The target is the bacterial enzyme 2-amino-4-hydroxy-6-hydroxymethyldihydropteridine pyrophosphokinase.

Target sequence: MGRAYLSLGSNIDAGRWLAAGVAELRERFGRIDVSPVYRSAAVGFDGPDFLNLAVGLESDLGPEALNDWLHALEDRHGRVRGGDRYASRTLDVDIVLYDDLVLTGAGHLELPRGELRHAFVLKPMADIAPDLRHPVTGQTMAALWAAFPADKEPLSDEKLAL

Starting binder sequence: SKEETLEHFREVLEELREIFDEGEITDEEAKEELEEKLDEEEEAVNEGDVEKTAKIMEDILAFAREKRSEHPGDDVYYKIADRLKVGLRVP

Folding the sequences together gives this model.
């Protein structure tokens, strides 16, 4: 068993796809910790808002096998089909941390995930695991959030029953 | 600002080009299509069209997610998808 922290995000029908993603994680892994949901705007252009949350769970899959399983999850909840080349980000699921592992630059998986330095990942992580230490810097998620310049990456609360 | 956003997108594009150039793509038709999308992206950046640039990046992301499912051994698509997930969200 390993302790995994995941980031989930969506910018198309986001409430539906986040709910579906959380439900599948609960079915596969049992009890999970789910953060509050946060809304953020696309920066610099007129795109749809994103919703993001974090999940903590105990995994019987190793980090690479879990990553593969999560990619399959994304693919099942994936793409708007209509013959166009338009992008669709109905559900994104990434491993942010797996135990205290540090994996750099190799393969399909980098841990800690680089997005942890951004508000849309860090804030939900600090909510569900405030005392968890970053495996490289040793700082807790709460300390990282307290030092974060939140005005640079604004978030607002989104009420969503998950 | 618009200028800062375009500079950021140019940096993202440069990284995507490195991933494309250094990676191996086993499907020649997919390789050609991806290169065409990167060329379209570069043109949009050079024109200063922020909205078009963002839309093509979303198209490239969708393409990469589709191709990683079809070609799980090609690391290029995973790396492109990972970079683009952030590239449209922060300056």
């Amino acid at each position: 068993m390993g302790r995994a922290y995941l980031s989930l995000g969506s910018n198309i029908d986001a409430g539906r796809w986040l709910a579906a993603g959380v439900a599948e994680l609960r079915e596969r892994f049992g009890r999970i910790d789910v953060s509050p949901v946060y809304r953020s705007a696309a920066v610099g252009f007129d795109g749809p808002d994103f919703l993001n949350l974090a999940v903590g769970l105990e995994s019987d899959l190793g980090p690479e096998a879990l990553n593969d399983w999560l990619h399959a999850l994304e693919d099942r909840h994936g793409r708007v089909r209509g013959g166009d080349r338009y992008a669709s980000r109905t559900l994104d699921v990434d491993i942010v941390l797996y135990d205290d592992l540090v994996l750099t630059g190799a393969g399909h998986l980098e841990l800690p995930r680089g997005e942890l330095r951004h508000a849309f990942v860090l804030k939900p992580m600090a909510d569900i695991a405030p005392d968890l230490r970053h495996p490289v810097t040793g700082q807790t998620m709460a300390a990282l959030w307290a030092a974060f310049p939140a005005d640079k990456e604004p978030l607002s609360d989104e009420k969503l029953a998950l | 600002s618009k200028e800062e956003t375009l500079e950021h997108f140019r940096e993202v594009l440069e990284e995507l080009r490195e991933i494309f150039d250094e990676g191996e793509i086993t499907d020649e038709e997919a390789k050609e299509e991806l290169e065409e999308k990167l060329d379209e992206e570069e043109e949009a950046v050079n024109e200063g069209d922020v909205e078009k640039t963002a839309k093509i990046m979303e198209d490239i992301l969708a393409f990469a997610r589709e191709k990683r499912s079809e070609h799980p051994g090609d690391d290029v698509y995973y790396k492109i998808a990972d970079r683009l997930k952030v590239g449209l969200r922060v300056p």

All structures and outcomes here are computed, so any verdict on binding is a prediction that no experiment has tested.

In round 1, what does the substitution L61K, in the binder's third helix, do to the starting design?

Result: Predicted affinity rises, and this variant becomes the working design. The leucine lay against target R89, whereas the lysine forms a salt bridge with target D92. Pairing with that carboxylate probably explains the gain, which comes even though binder E58 loses its salt bridge to target R89.

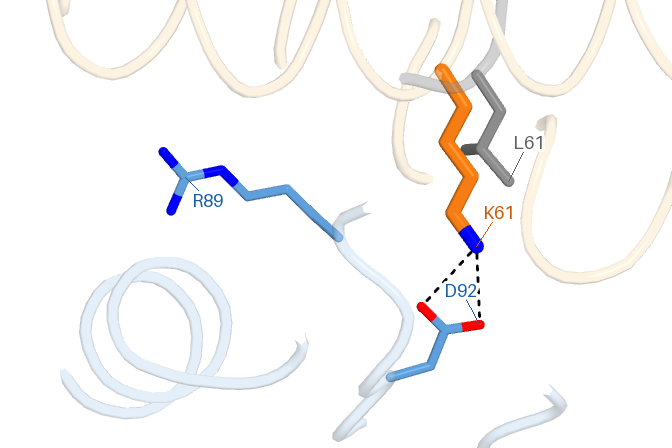
L61K near target R89 and D92, with the old side chain in gray, the new one in orange and target residues in blue. Throughout, dashed lines are the polar contacts of just the one model drawn; the description keeps to bonds found in a majority of the models.

Round 2 combines T5V in the binder's first helix with E51K and K61M in its third. How does it fare?

Result: It underperforms in silico and is set aside. V5 rests on target G44 as threonine did, and position 51 gives up only a marginal contact. Uncharged M61, however, cannot keep the salt bridge to target D92. That is a plausible cause, though the substitutions are not tested separately.

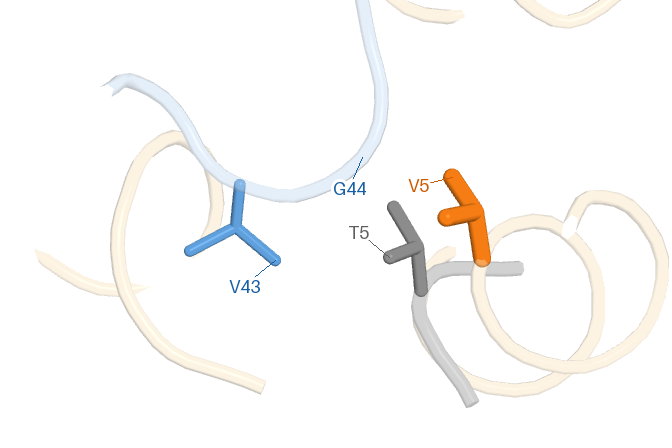
T5V beside target V43 and G44.

What happens in round 3, with R65W in the binder's third helix?

Result: Predicted affinity holds steady, and the working design stays. The arginine formed salt bridges with target E74 and D92 and a hydrogen bond to the backbone of target L91. Tryptophan instead lies against target R89, while binder E33 picks up target R85 and Y86. The new contacts may offset the lost ones.

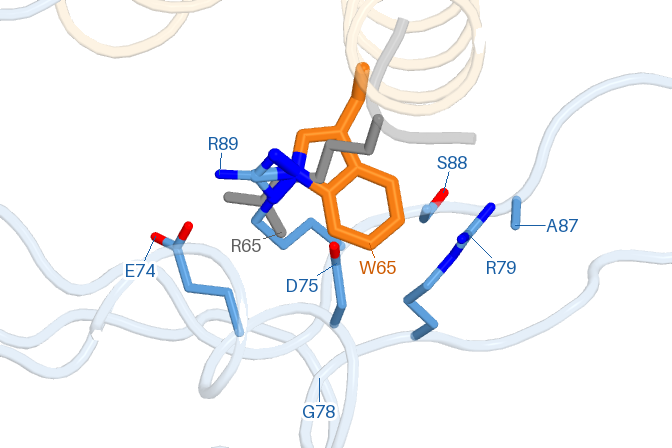
R65W among target residues including E74, R79 and R89.

Round 4 makes F9Y in the binder's first helix, and D75Q and K85D in its fourth. What is the effect?

Result: The set is computed to be unfavorable and is dropped. Binder K85 paired with target E74 and D94, and aspartate now puts a negative charge beside both and beside target D92. Repulsion is a likely contributor, but Q75 also loses the hydrogen bond to target H108, and Y9 only grazes target F45, where phenylalanine packed.

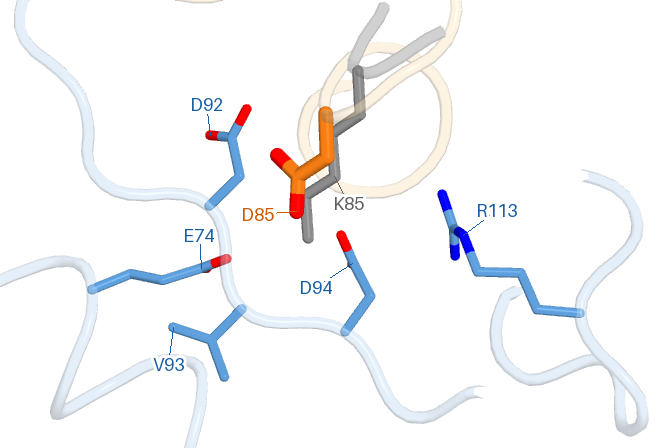
K85D facing target E74, D92, D94 and R113.

How does the binder respond in round 5 to R68P in helix 3 and L88Q in helix 4?

Result: Predicted affinity falls sharply, and the working design is unchanged. The variant cannot be placed reliably on the target, so its contacts are unknown. Binder R68 had paired with target E74 and D75, and L88 had brushed target F45 and F50. Proline removes that charge and tends to disrupt helices, but glutamine may share the blame.

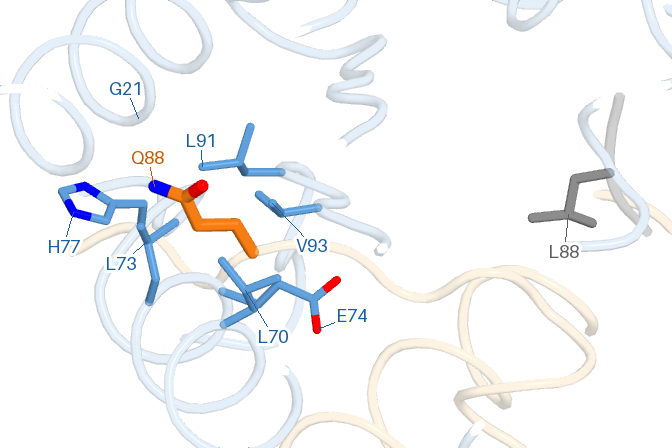
L88Q with the variant laid onto the earlier design's pose, near target L70, L73, E74 and H77.

In round 6, what comes of R68Q alone?

Result: This substitution underperforms in silico, so arginine stays. Glutamine suits a helix but has no charge: the salt bridges to target E74 and D75 vanish, and packing on target H71 fades to a light touch. Binder D75 also lets go of target H108. This acidic stretch of the target appears to favor a long, positive side chain.

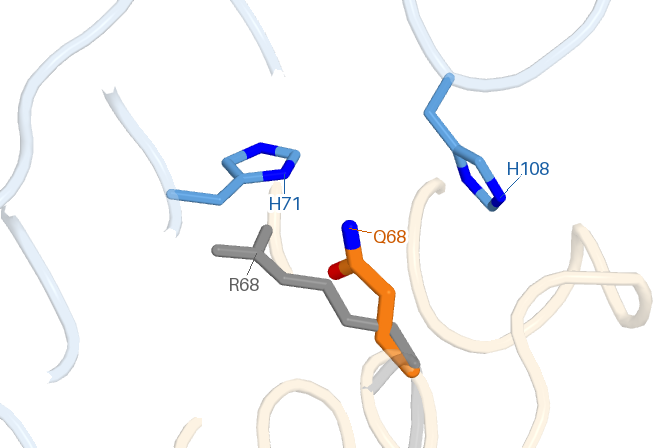
R68Q near target H71 and H108, with the old binder laid onto the new pose.

Round 7 tries L88F in the binder's fourth helix. Does the prediction move?

Result: It is essentially level, and leucine is retained. L88 only skimmed target F45 and F50, and the larger ring finds no lasting partner. With other contacts both gained and lost, this side chain seems to contribute little directly.

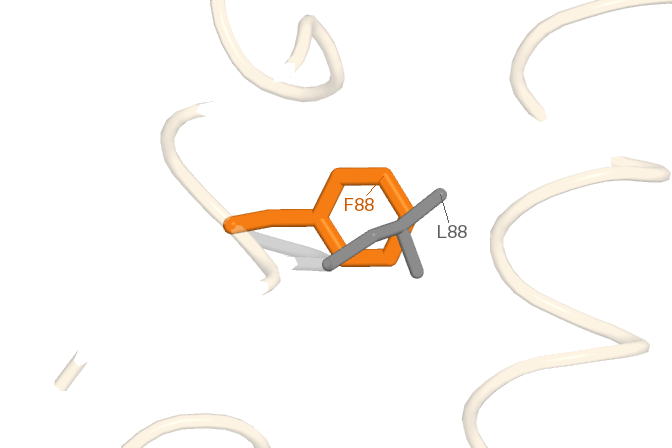
L88F, with no target residue close enough to be drawn.

What do V50A, A54V and E58W, all in the binder's third helix, do in round 8?

Result: Together they outperform the working design in silico, and all are carried forward. E58 scarcely reached target N11, while tryptophan packs against target N11, F50 and Y86. Positions 50 and 54 both give up their packing on target F45, and binder F9 moves from there to target V43. A broad ring meeting aromatic neighbors is the most apparent gain, although its share is not isolated.

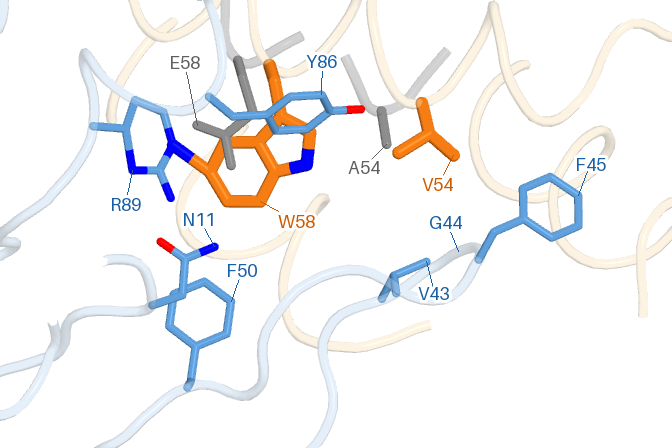
E58W and A54V near target N11, V43, F45, F50 and Y86.

Round 9 brings K61R to helix 3, and G87Q and L88Y to helix 4. How does the binder do?

Result: Predicted affinity falls, and none is kept. R61 preserves the salt bridge to target D92, and Q87 adds hydrogen bonds to target S40 and N52 and packing on F50 and F120. But the binder shifts. Position 88 loses the backbone hydrogen bond it has by now formed with target V43, and binder D82 parts from target R113. These losses may outweigh the additions.

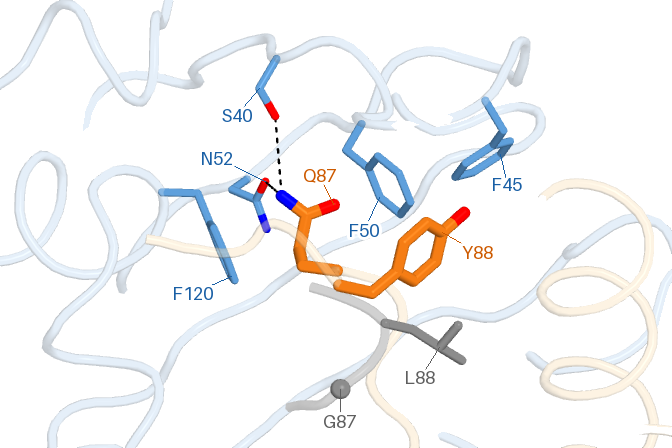
G87Q and L88Y near target S40, F50, N52 and F120, with the old binder laid onto the new pose.

In round 10, what follows from E66Q in the binder's third helix and R89Q in its fourth?

Result: The pair is computed to be favorable and joins the working design. Binder R89 lay against target F50 and F120. Glutamine keeps that packing and also hydrogen-bonds to target S40 and N52, as the arginine did in the starting design. A shorter, neutral amide may fit this partly aromatic, partly polar site better. Q66 merely grazes target R79, but its contribution cannot be excluded.

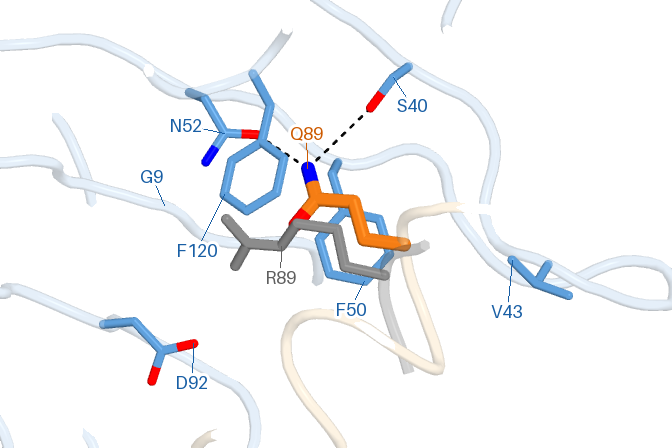
R89Q among target S40, F50, N52 and F120.

Round 11 changes the binder's N-terminus with S1T and K2L, and helix 3 with K61D. What is the outcome?

Result: There is no appreciable change in silico, so the working design stands. T1 makes no stable contact, and L2 lies on target F45 as lysine did. D61 trades the salt bridge with target D92 for one with target R89. Position 61 seems able to find a partner with either charge.

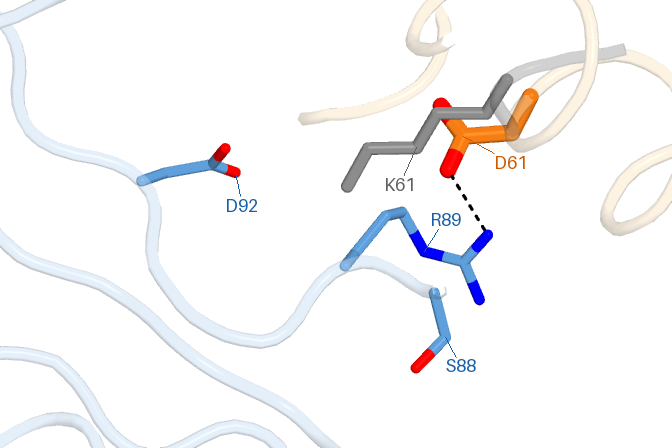
K61D near target S88, R89 and D92.

How do H8E in helix 1, L88I in helix 4 and P91K at the binder's C-terminus fare in round 12?

Result: The variant underperforms by a wide margin in silico and is discarded. E8 loses histidine's packing on target V43, I88 loses the backbone hydrogen bond to that valine, and K91 only brushes target R117. The binder shifts, with F9 leaving target V43 and W58 leaving target F50. A weakened hold around the valine may be responsible, but no single substitution can be blamed.

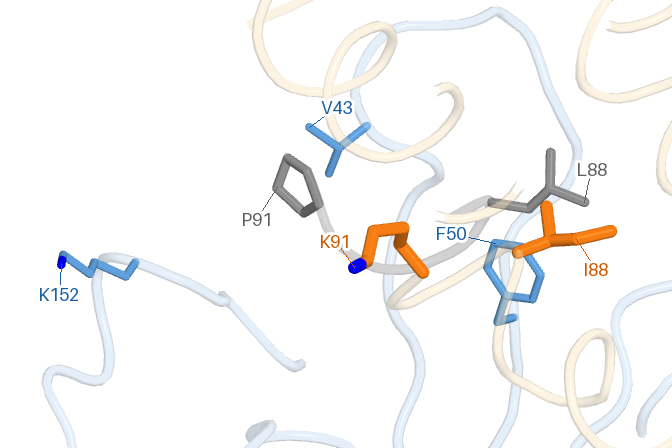
L88I and P91K with target V43, F50 and K152.

Round 13 puts H8A in the binder's first helix, and G87F and L88I in its fourth. What happens?

Result: Predicted affinity falls, so the working design remains. Here I88 keeps the backbone bond to target V43 and packs on target F50, while F87 finds no steady partner. Small A8 no longer contacts target V43, and binder F9 and W58 again lose target V43 and F50, respectively. Keeping the backbone bond is apparently not enough.

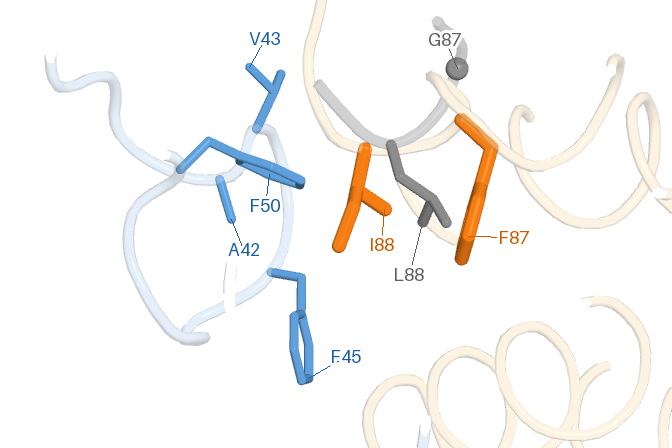
L88I and G87F near target A42, V43, F45 and F50.

What is the effect in round 14 of E51K in helix 3 and R83K in helix 4?

Result: The computed outcome is a tie, and neither is adopted. Binder position 51 only skims target F45 with either charge, and position 83 has no regular partner before or after. Both appear peripheral.

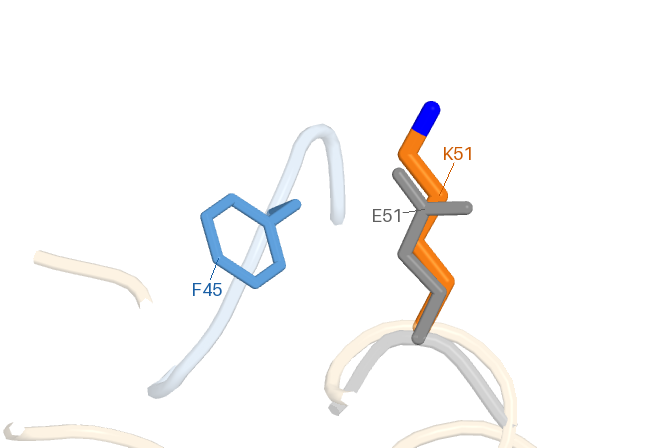
E51K beside target F45.

Round 15 tests E28P, A62E and V86T, in the binder's second, third and fourth helices. How does it turn out?

Result: The combination is computed to be unfavorable and is left behind. Position 28 stays off the interface, and E62 gains packing on target R89. T86 keeps target E115 but exchanges target H118 for F120. These contacts do not readily explain the decline, and proline may be straining the binder's own helix.

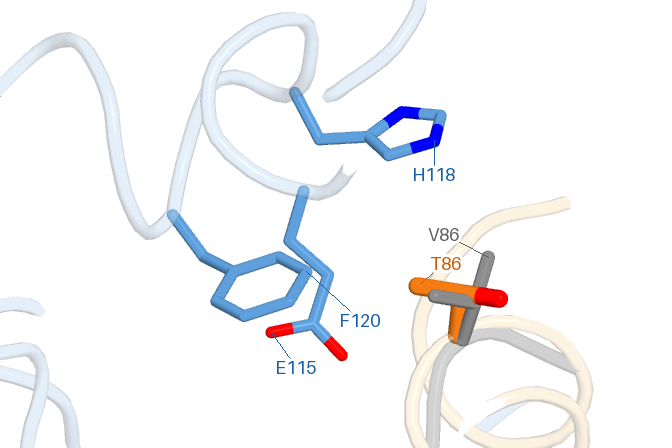
V86T near target E115, H118 and F120.

In round 16, what do W58E, Q66E and S69A do in the binder's third helix?

Result: Predicted affinity drops, and the earlier residues stay. Without tryptophan, position 58 loses target F50 and hardly reaches target N11. E66 loses a faint contact with target R79, and A69 lacks the hydroxyl that bonded to target D75. This fits a useful role for the ring, though the other changes could matter too.

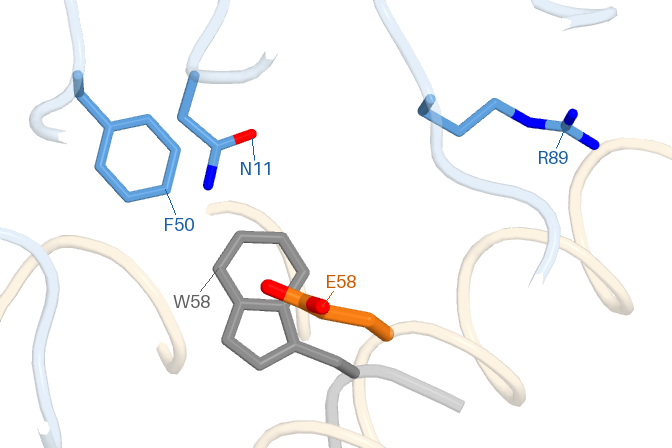
W58E with target N11, F50 and R89.

Round 17 shortens side chains in the same binder helix with E51D and Q66N. What follows?

Result: The variant performs about equally in silico and is not taken up. D51 still grazes target F45, N66 falls short of target R79, and binder K85 loses a salt bridge to target E115. Neither lost contact appears essential.

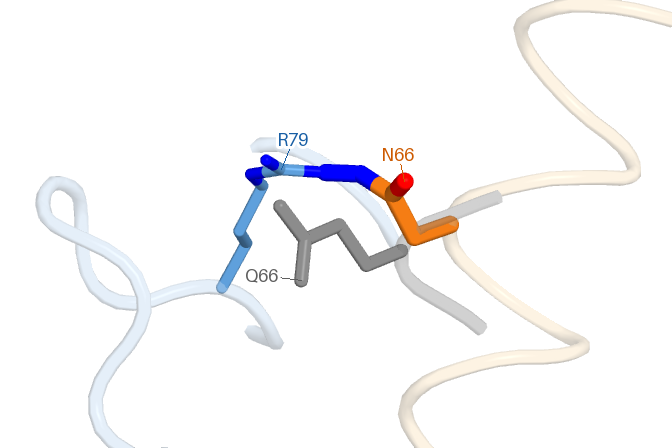
Q66N near target R79.

How does round 18 go, with E15R, N46D and A62V in the binder's first, second and third helices?

Result: It underperforms in silico and is not kept. Positions 15 and 46 have no steady target contact in either form, and V62 loses alanine's slight touch on target S88. Yet the binder shifts, K2 leaving target F45 and K85 losing its salt bridge to target E115. The effect is probably indirect, since the changed residues' contacts explain little.

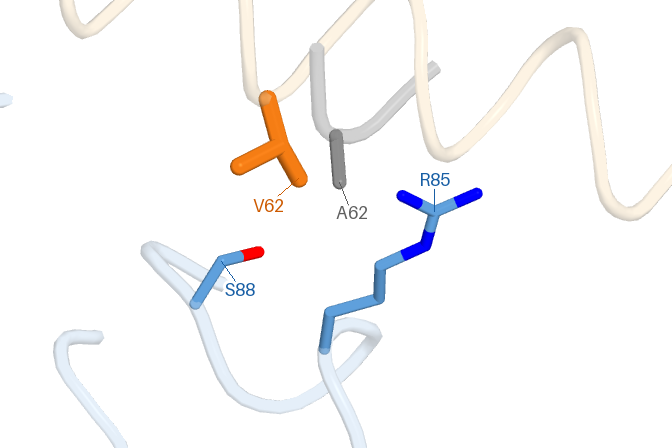
A62V near target R85 and S88.

The best design overall comes from round 10 and carries V50A, A54V, E58W, L61K, E66Q and R89Q. Its interface is modelled with confidence, and its predicted affinity is far above that of the starting design.

Final binder sequence: SKEETLEHFREVLEELREIFDEGEITDEEAKEELEEKLDEEEEAVNEGDAEKTVKIMWDIKAFARQKRSEHPGDDVYYKIADRLKVGLQVP

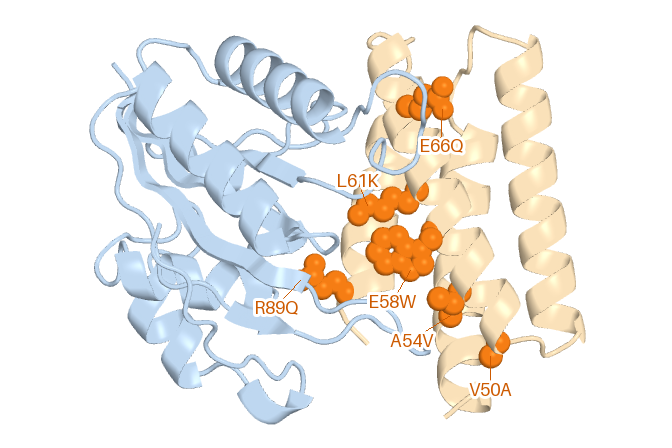
The whole final complex, with the target in pale blue, the binder in pale orange and side chains that differ from the start as orange spheres.

For this target, the predictions favor positive side chains facing the acidic surface: binder K61 at target D92, R68 at target E74, and K85 at target D94 and E115. The evidence is clearest for positions 61 and 68, each changed alone, although 61 also tolerates an aspartate paired with target R89. Binder R65 joins this network but can give way to tryptophan.

Around the target's hydrophobic residues, the predictions favor a large aromatic at binder position 58 against target N11 and F50, rings at 8 and 9 against target V43, and the backbone of 88 bonded to that valine. At binder position 89 they favor a neutral amide that bonds to target S40 and N52 while lying against F50 and F120. The polar binder residues S69, D75 and D82 meet target D75, H108 and R113, respectively. These preferences rest largely on grouped substitutions and are less certain.

Binder positions 51 and 83 tolerate the changes tried. The predictions argue against removing the charge at 68 and, more tentatively, against an acid at 85, proline within the helices, and changes that pull the binder off target V43 and F50.